Scientist: The target is a PIN domain-containing protein from Chloroflexota, or possibly one domain of it, with this sequence: MNNLDAIIDSSVLLSYKSGDPFTKNLMFKAIDEEISLGITTFSLFIIWSSSDFDRKSEMGFTSLIEYLTIIEITLENAKNAGNILRTSGALTKDIKSIEKFFIQEFQNQYSKIVITDSASNYDELKIDLTDPETFIKANQTTKTS

The starting minibinder is: MTMEEIRLKAYKVHARYFPIGEAPDNPELYNEFEEFIEGVEEGKYSPEEAEKRLEELIKKLEQ

The two are predicted to dock like this:
């Protein structure tokens, strides 16, 4: 059911949009159903709210997300992510900066590694992170058990 | 094929051949494909017509 191999954050989709070859490879593995990647609806909100979001972005991401696992935010998820933010002591003025608290909540819930191109955004959290290149190399045999 | 199956196939082909971060090798074909997907989403085609158009586009992409 939730046989995710990893959770990705919005930075992975932004890198993909910018033409990064490692995130391209990662997305193609998801499109080919070789791996299962989860993305939160909050991360998608970040993507759709980008100031440079255009028709090509709309079409391309709409096509791509059919092959990702969409992680919905429940009431319990919102409560837990809010608690993580509050106990972290962070003063957050940027809506994009709260993504990490949802990512932490979903890692707690699913026990999956998080793939990100912005690891420094998570400095104050204890979260299991990797990057697209490292993840691809670790999964070169196309099967995870 | 059902219209839903045609839609999903078109999205898969679009995602494989037109990654967002790259300029398409054939801009005219890219535009033709996007117009097709928009037509499918707007209900412009019967399933038979949509399937035929998708097959024609895939053949062009594979050349």
């Amino acid at each position: 059911m939730n046989n995710l191999d990893a959770i990705i954050d919005s930075s992975v989709l932004l890198s993909y949009k910018s033409g990064d070859p490692f995130t391209k490879n990662l997305m193609f593995k998801a499109i080919d159903e070789e791996i299962s990647l989860g993305i939160t609806t909050f991360s998608l909100f970040i993507i759709w709210s980008s100031s440079d979001f255009d028709r090509k972005s709309e079409m391309g991401f709409t096509s791509l997300i059919e092959y990702l696992t969409i992680i919905e935010i429940t009431l319990e998820n919102a409560k837990n992510a809010g608690n993580i933010l509050r106990t972290s002591g962070a003063l957050t003025k940027d809506i994009k900066s709260i993504e990490k608290f949802f990512i932490q909540e979903f890692q707690n819930q699913y026990s999956k590694i998080v793939i990100t191109d912005s690891a420094s955004n998570y400095d104050e959290l204890k979260i299991d992170l990797t990057d697209p290149e490292t993840f691809i190399k670790a999964n070169q045999t196309t099967k995870t058990s | 094929m059902t219209m839903e199956e045609i839609r999903l196939k078109a999205y898969k082909v679009h995602a494989r051949y037109f990654p967002i971060g790259e300029a398409p090798d054939n801009p005219e074909l890219y535009n033709e494909f996007e117009e097709f997907i928009e037509g499918v989403e707007e209900g412009k085609y019967s399933p038979e017509e949509a399937e035929k158009r998708l097959e024609e586009l895939i053949k062009k992409l594979e050349q």

Colleague: Every structure and outcome here is a computational prediction, and none has been confirmed by experiment.

Scientist: What does E22R do in the binder's loop?

Colleague: The mutant is a poorer predicted binder than the starting design. E22 lies against the target's K24 and forms a salt bridge with it. Arginine would put one positive charge beside another, a likely cause, though the mutant's placement is too uncertain to show its contacts.

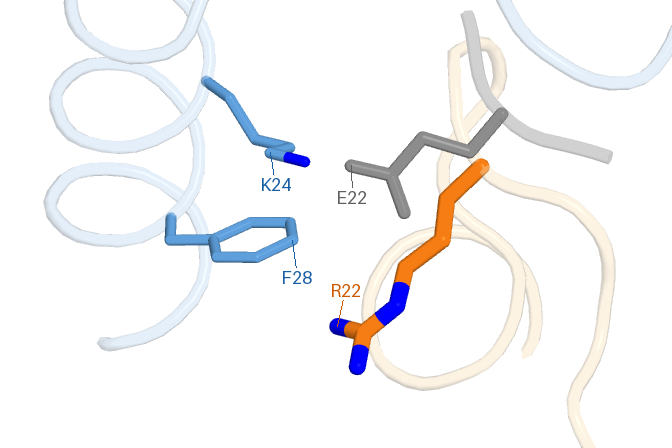
E22R beside the target's K24 and F28, with the old side chain gray, the new one orange and target residues blue. Each close-up shows one of several predicted models, with close polar atoms joined by dashes; the text counts only contacts that most of the models share.

Scientist: What about I20S, in the same loop?

Colleague: The modelled interaction gets weaker. I20 nestles among the target's Y16, K17, G60 and F61, while its backbone hydrogen bonds to K56. There is no reliable model of the serine complex, but a small polar side chain probably fills this largely nonpolar pocket poorly.

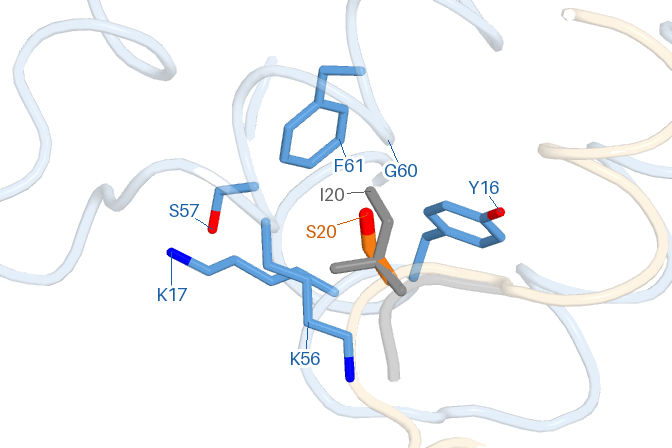
I20S with the target's Y16, K17, G60 and F61.

Scientist: And I37M, in the binder's second helix?

Colleague: The calculation shows essentially no change. Isoleucine and methionine both rest against the target's M59, so one medium-sized hydrophobic side chain seems to stand in for the other. The starting design stays the best design so far.

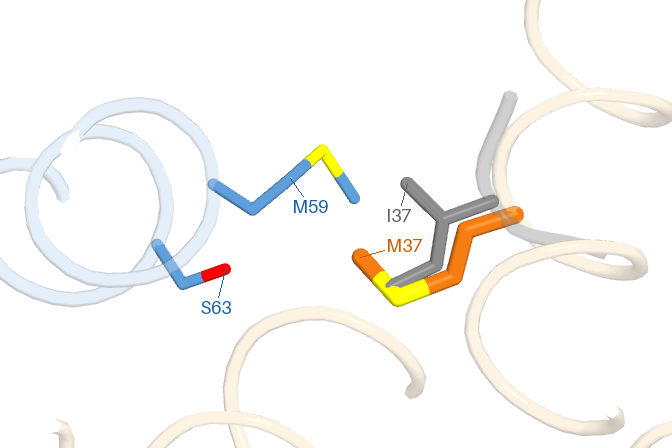
I37M near the target's M59 and S63.

Scientist: How does L8F fare in the first helix?

Colleague: Predicted binding is about the same, and the substitution is not kept. Leucine leans on the target's E66, whereas phenylalanine meets Y67 instead. The binder's P19 also loses touch with the target's Y16. Contacts shift without an evident net benefit.

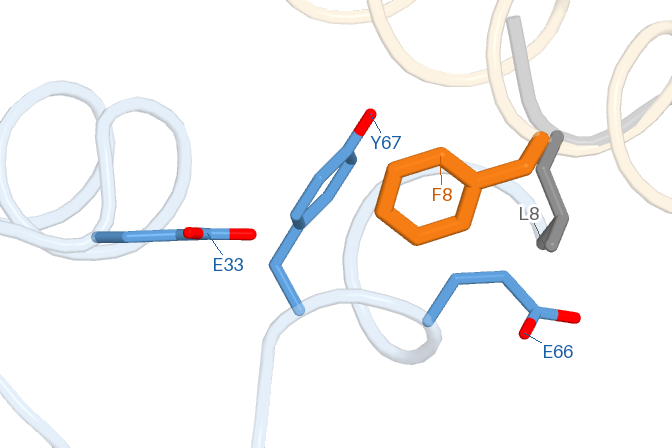
L8F with the target's E33, E66 and Y67.

Scientist: What happens with I20D?

Colleague: It is predicted to destabilize the complex greatly. The mutant cannot be placed with confidence, so the reason is an inference: aspartate gives up isoleucine's hydrophobic contact with the target's Y16 and F61, and burying a charge there would be costly.

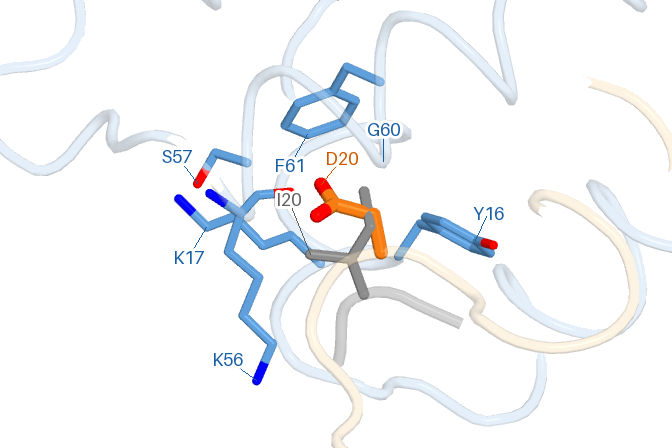
I20D among the target's Y16, K17, G60 and F61.

Scientist: And I20A?

Colleague: Alanine is disfavored by the calculation, again without a dependable structure. It is nonpolar but offers only a methyl group, which suggests that the target's pocket at Y16 and F61 needs bulk as well as hydrophobic character.

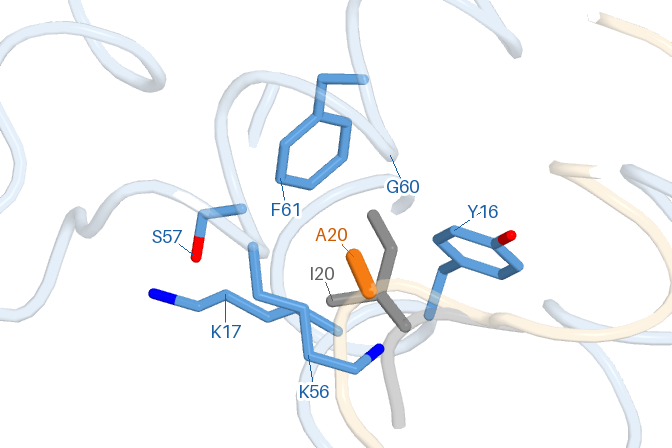
I20A with the target's Y16, K17, G60 and F61.

Scientist: What comes of R7F+R16Q, both in the first helix?

Colleague: This mutant is a poorer predicted binder. In the starting design, R7 has no consistent contact with the target, while R16 touches the target's I31 and forms a salt bridge with D32. Neutral glutamine cannot make that bridge, which may matter. But the mutant's position is uncertain, and neither substitution can be blamed individually.

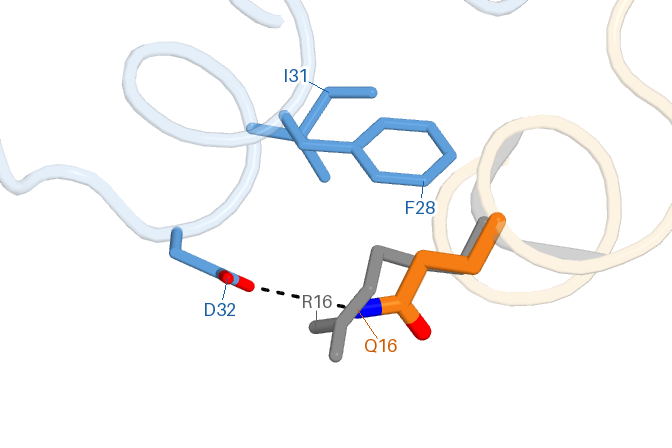
R16Q near the target's F28, I31 and D32.

Scientist: What about E62D, in the binder's third helix?

Colleague: The modelled interaction gets stronger, so this becomes the best design so far. Neither glutamate nor aspartate makes a lasting contact with the target, and the binder's R16 actually loses its contact with the target's I31. The contacts do not explain the gain.

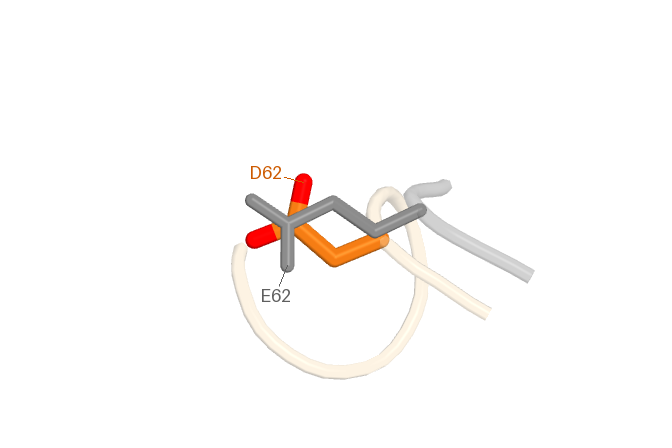
E62D, with no target residue close enough to be drawn.

Scientist: With E62D in place, what does Y11R do?

Colleague: It gives a far better predicted binder and is carried forward. Tyrosine lies across the target's T62, S63 and E66. Arginine keeps the contact with T62 and S63 and adds hydrogen bonds to S63 and the backbone of M59. Its long chain and hydrogen-donating tip seem well suited to this helix surface. Elsewhere, the binder's K12 gains a salt bridge with the target's E33, and the binder's R16 settles against the target's I31 and D32.

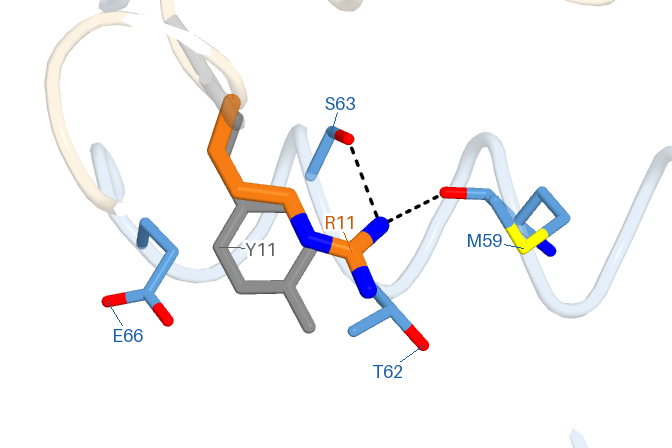
Y11R along the target's M59, T62, S63 and E66.

Scientist: How does K12L+A23Y compare with that design?

Colleague: The modelled interaction gets much weaker. Leucine keeps K12's contacts with the target's I31 and Y67 but cannot form its salt bridge with E33. In the loop, A23 grazes the target's K56, whereas tyrosine finds no steady partner. The binder's R16 also stops resting against I31 and D32. The lost charge pair is a plausible cause, but the two substitutions cannot be separated here.

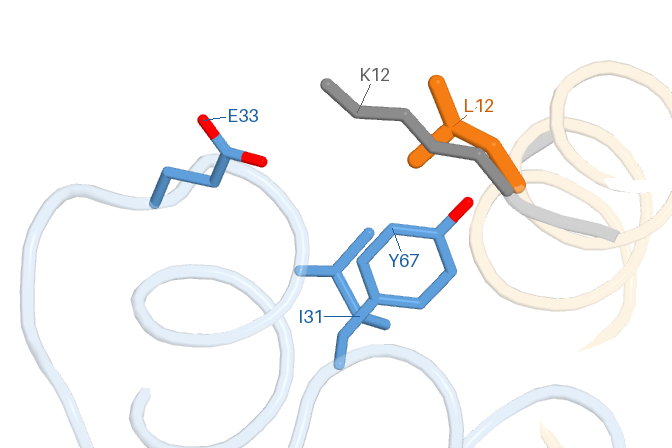
K12L with the target's I31, E33 and Y67.

Scientist: What about P19D in the loop?

Colleague: The calculation strongly disfavors it. Proline sits against the target's aromatic Y16 and F28. Aspartate trades that for a salt bridge with K24 and a backbone hydrogen bond to K56, which the binder's Y30 now touches too. Meanwhile the binder's L8, K12 and R16 lose contacts with the target's E66, E33 and I31, respectively. The new polar bonds apparently cannot replace proline's nonpolar fit and its restraint on the loop.

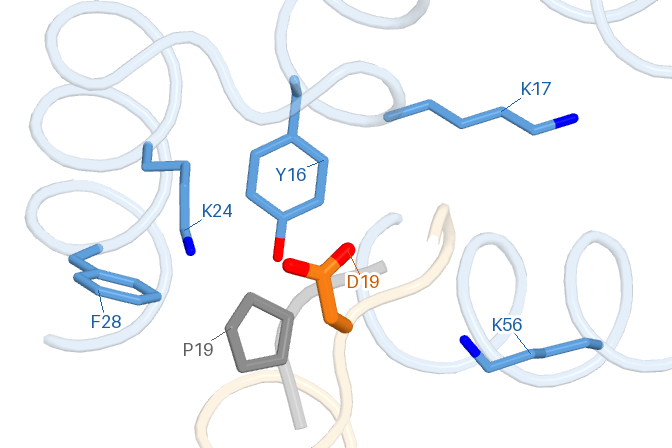
P19D with the target's Y16, K24, F28 and K56.

Scientist: And I37W?

Colleague: Tryptophan is predicted to destabilize the complex substantially. In the best design so far, I37 only brushes the target's M59, while tryptophan presses against M59 and T62. The binder's E38 adds contact with the target's R55, but the first helix is disturbed. Its R11 gives up the hydrogen bond to M59 and pairs with E66, its R7 loses a salt bridge with E66, and its L8 loses a backbone hydrogen bond to the target's Y67. Since methionine is tolerated here, the large ring probably crowds its neighbors.

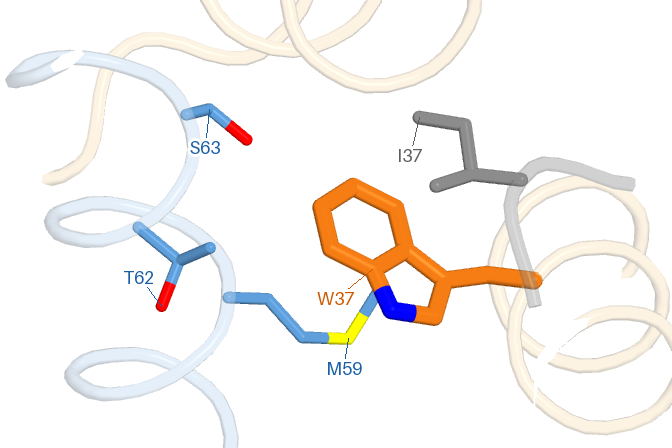
I37W beside the target's M59, T62 and S63.

Scientist: What does A23I do?

Colleague: It leaves predicted binding about level and is not adopted. Isoleucine, like alanine, only skims the target's K56, so the added bulk seems to find little to engage.

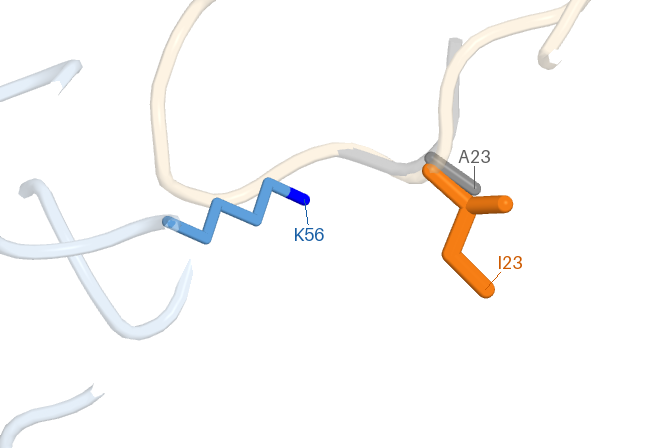
A23I near the target's K56.

Scientist: How about L8V?

Colleague: The modelled interaction is essentially unchanged, so leucine stays. L8 contacts the target's E66 and makes a backbone hydrogen bond to Y67, while the shorter valine hardly reaches E66. The binder's K12 takes over both roles, leaving the target's I31 and E33, and the binder's A15 shifts from I31 to Y67. These exchanges may cancel out, and they show that K12's salt bridge is not always needed.

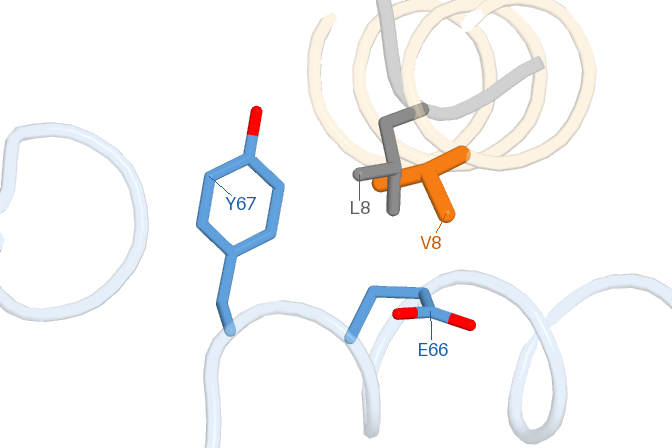
L8V with the target's E66 and Y67.

Scientist: What happens with R11I?

Colleague: The mutant is a far poorer predicted binder. Isoleucine touches the target's S63 and E66, but loses arginine's contact with T62 and its hydrogen bonds to S63 and the M59 backbone. The binder's H14 and A15 no longer fit snugly against S63, and its K12 loses the bridge to E33. As with tyrosine, surface contact alone seems a poor substitute for those hydrogen bonds.

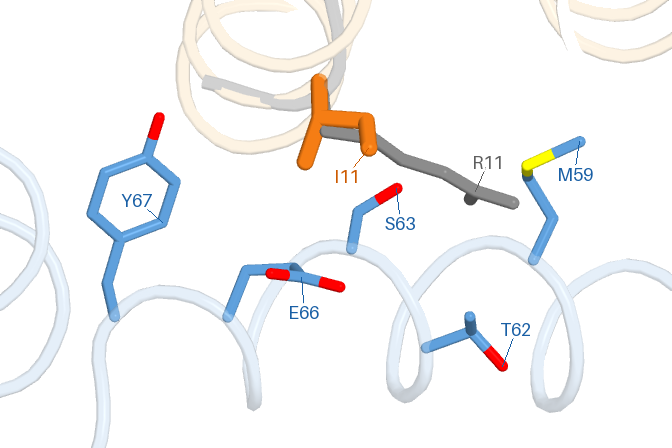
R11I with the target's M59, T62, S63 and E66.

Scientist: And H14Q, one helical turn along?

Colleague: It is disfavored by the calculation. Both side chains touch the target's M59 and hydrogen bond to S63, but only histidine also fits closely against S63. The ring's shape probably contributes something beyond the hydrogen bond.

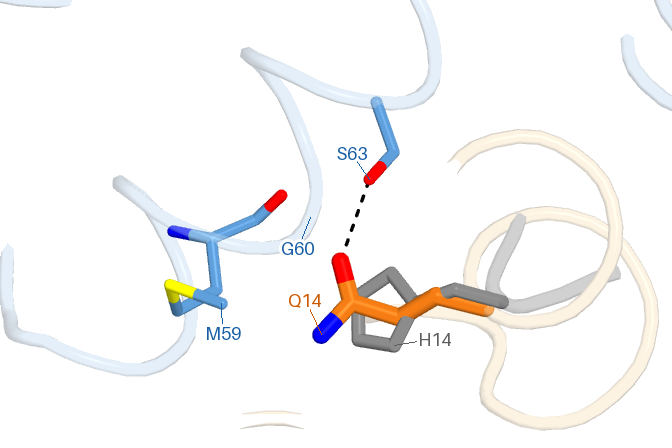
H14Q near the target's M59, G60 and S63.

Scientist: What about E38D in the second helix?

Colleague: It makes no appreciable difference to predicted binding, and E38 is retained. Aspartate preserves the salt bridge with the target's R55, whose long, flexible side chain can presumably reach either acid.

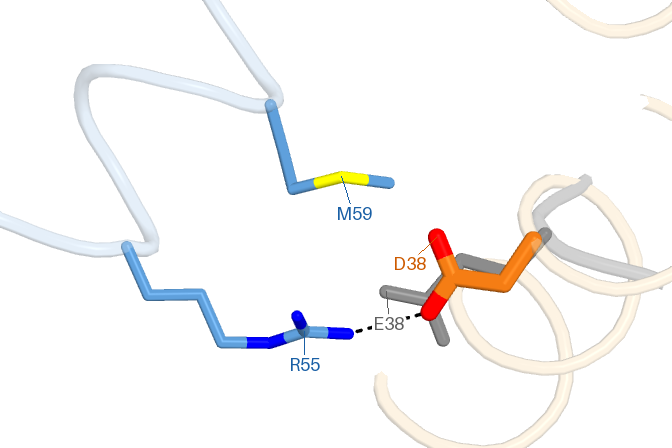
E38D with the target's R55 and M59.

Scientist: How does E22D+F33L fare?

Colleague: The pair is predicted to stabilize the complex, making this the best design so far. Aspartate keeps E22's salt bridge with the target's K24 and its backbone hydrogen bond to K56. It no longer lies along K24, which the binder's P19 now touches. Position 33, in the binder's second helix, has no persistent target contact as either phenylalanine or leucine. The shorter acid may let the loop sit closer, but the gain cannot be assigned to either substitution.

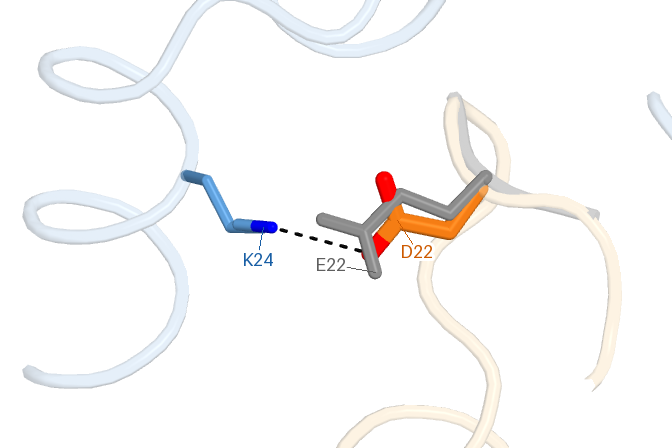
E22D beside the target's K24.

Scientist: What does I20A do in this background?

Colleague: The modelled interaction gets far weaker. Alanine still touches the target's Y16, G60 and F61, but the contact with K17 and the backbone hydrogen bond to K56 disappear. The binder's R16 also loses close contact with the target's D32. This supports the idea that a small side chain underfills the pocket.

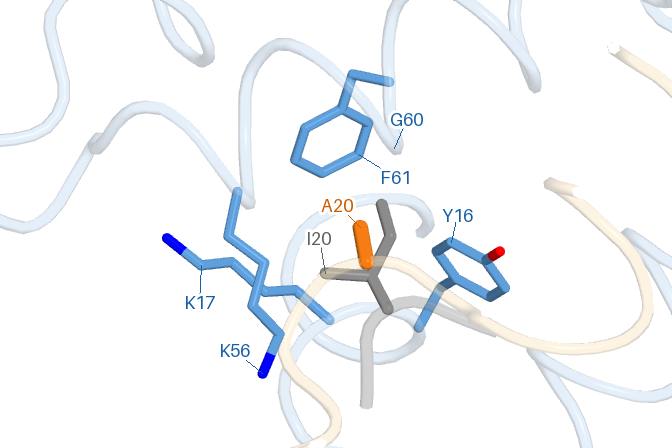
I20A with the target's Y16, K17, K56, G60 and F61.

Scientist: Which design comes out best overall?

Colleague: The one carrying Y11R+E22D+F33L+E62D. It is a far better predicted binder than the starting design, and its interface is modelled with confidence. Its sequence is: MTMEEIRLKARKVHARYFPIGDAPDNPELYNELEEFIEGVEEGKYSPEEAEKRLEELIKKLDQ

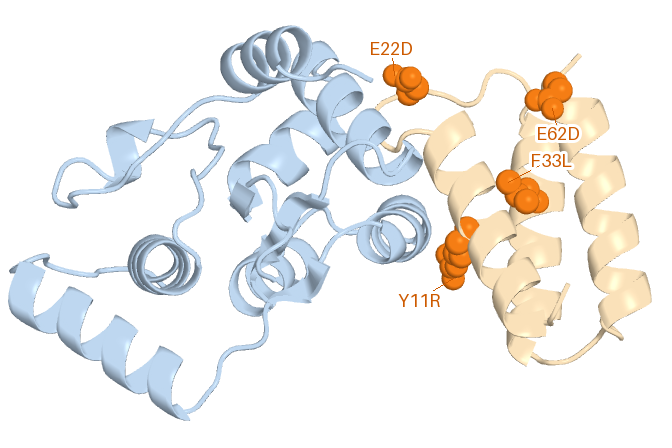
The final complex, with the target pale blue, the binder pale orange and the side chains that differ from the start as orange spheres.

Scientist: So what does this target want from a binder?

Colleague: The predictions favor a hydrophobic loop anchor beside a helix that makes well-placed polar contacts. In the loop, I20 fills the pocket formed by the target's Y16, K17, G60 and F61, and P19 lies against the target's Y16 and F28. In the first helix, R11 hydrogen bonds to the target's S63 and M59 backbone, and H14 does better than glutamine against those same residues.

Around that core, the modelled interface pairs opposite charges. The binder's acids at 22 and 38 meet the target's K24 and R55, and the binder's R7, K12 and R16 meet the target's E66, E33 and D32. The individual value of these last three remains uncertain. Binder position 8 tolerates hydrophobic side chains of several sizes, and position 23 accepts isoleucine as readily as alanine.

The predictions argue against small or charged replacements at binder position 20, aspartate at 19, a positive charge at 22, isoleucine at 11 and a bulky ring at 37. A new contact is a poor bargain in these models when it displaces the ones holding the loop and first helix in place.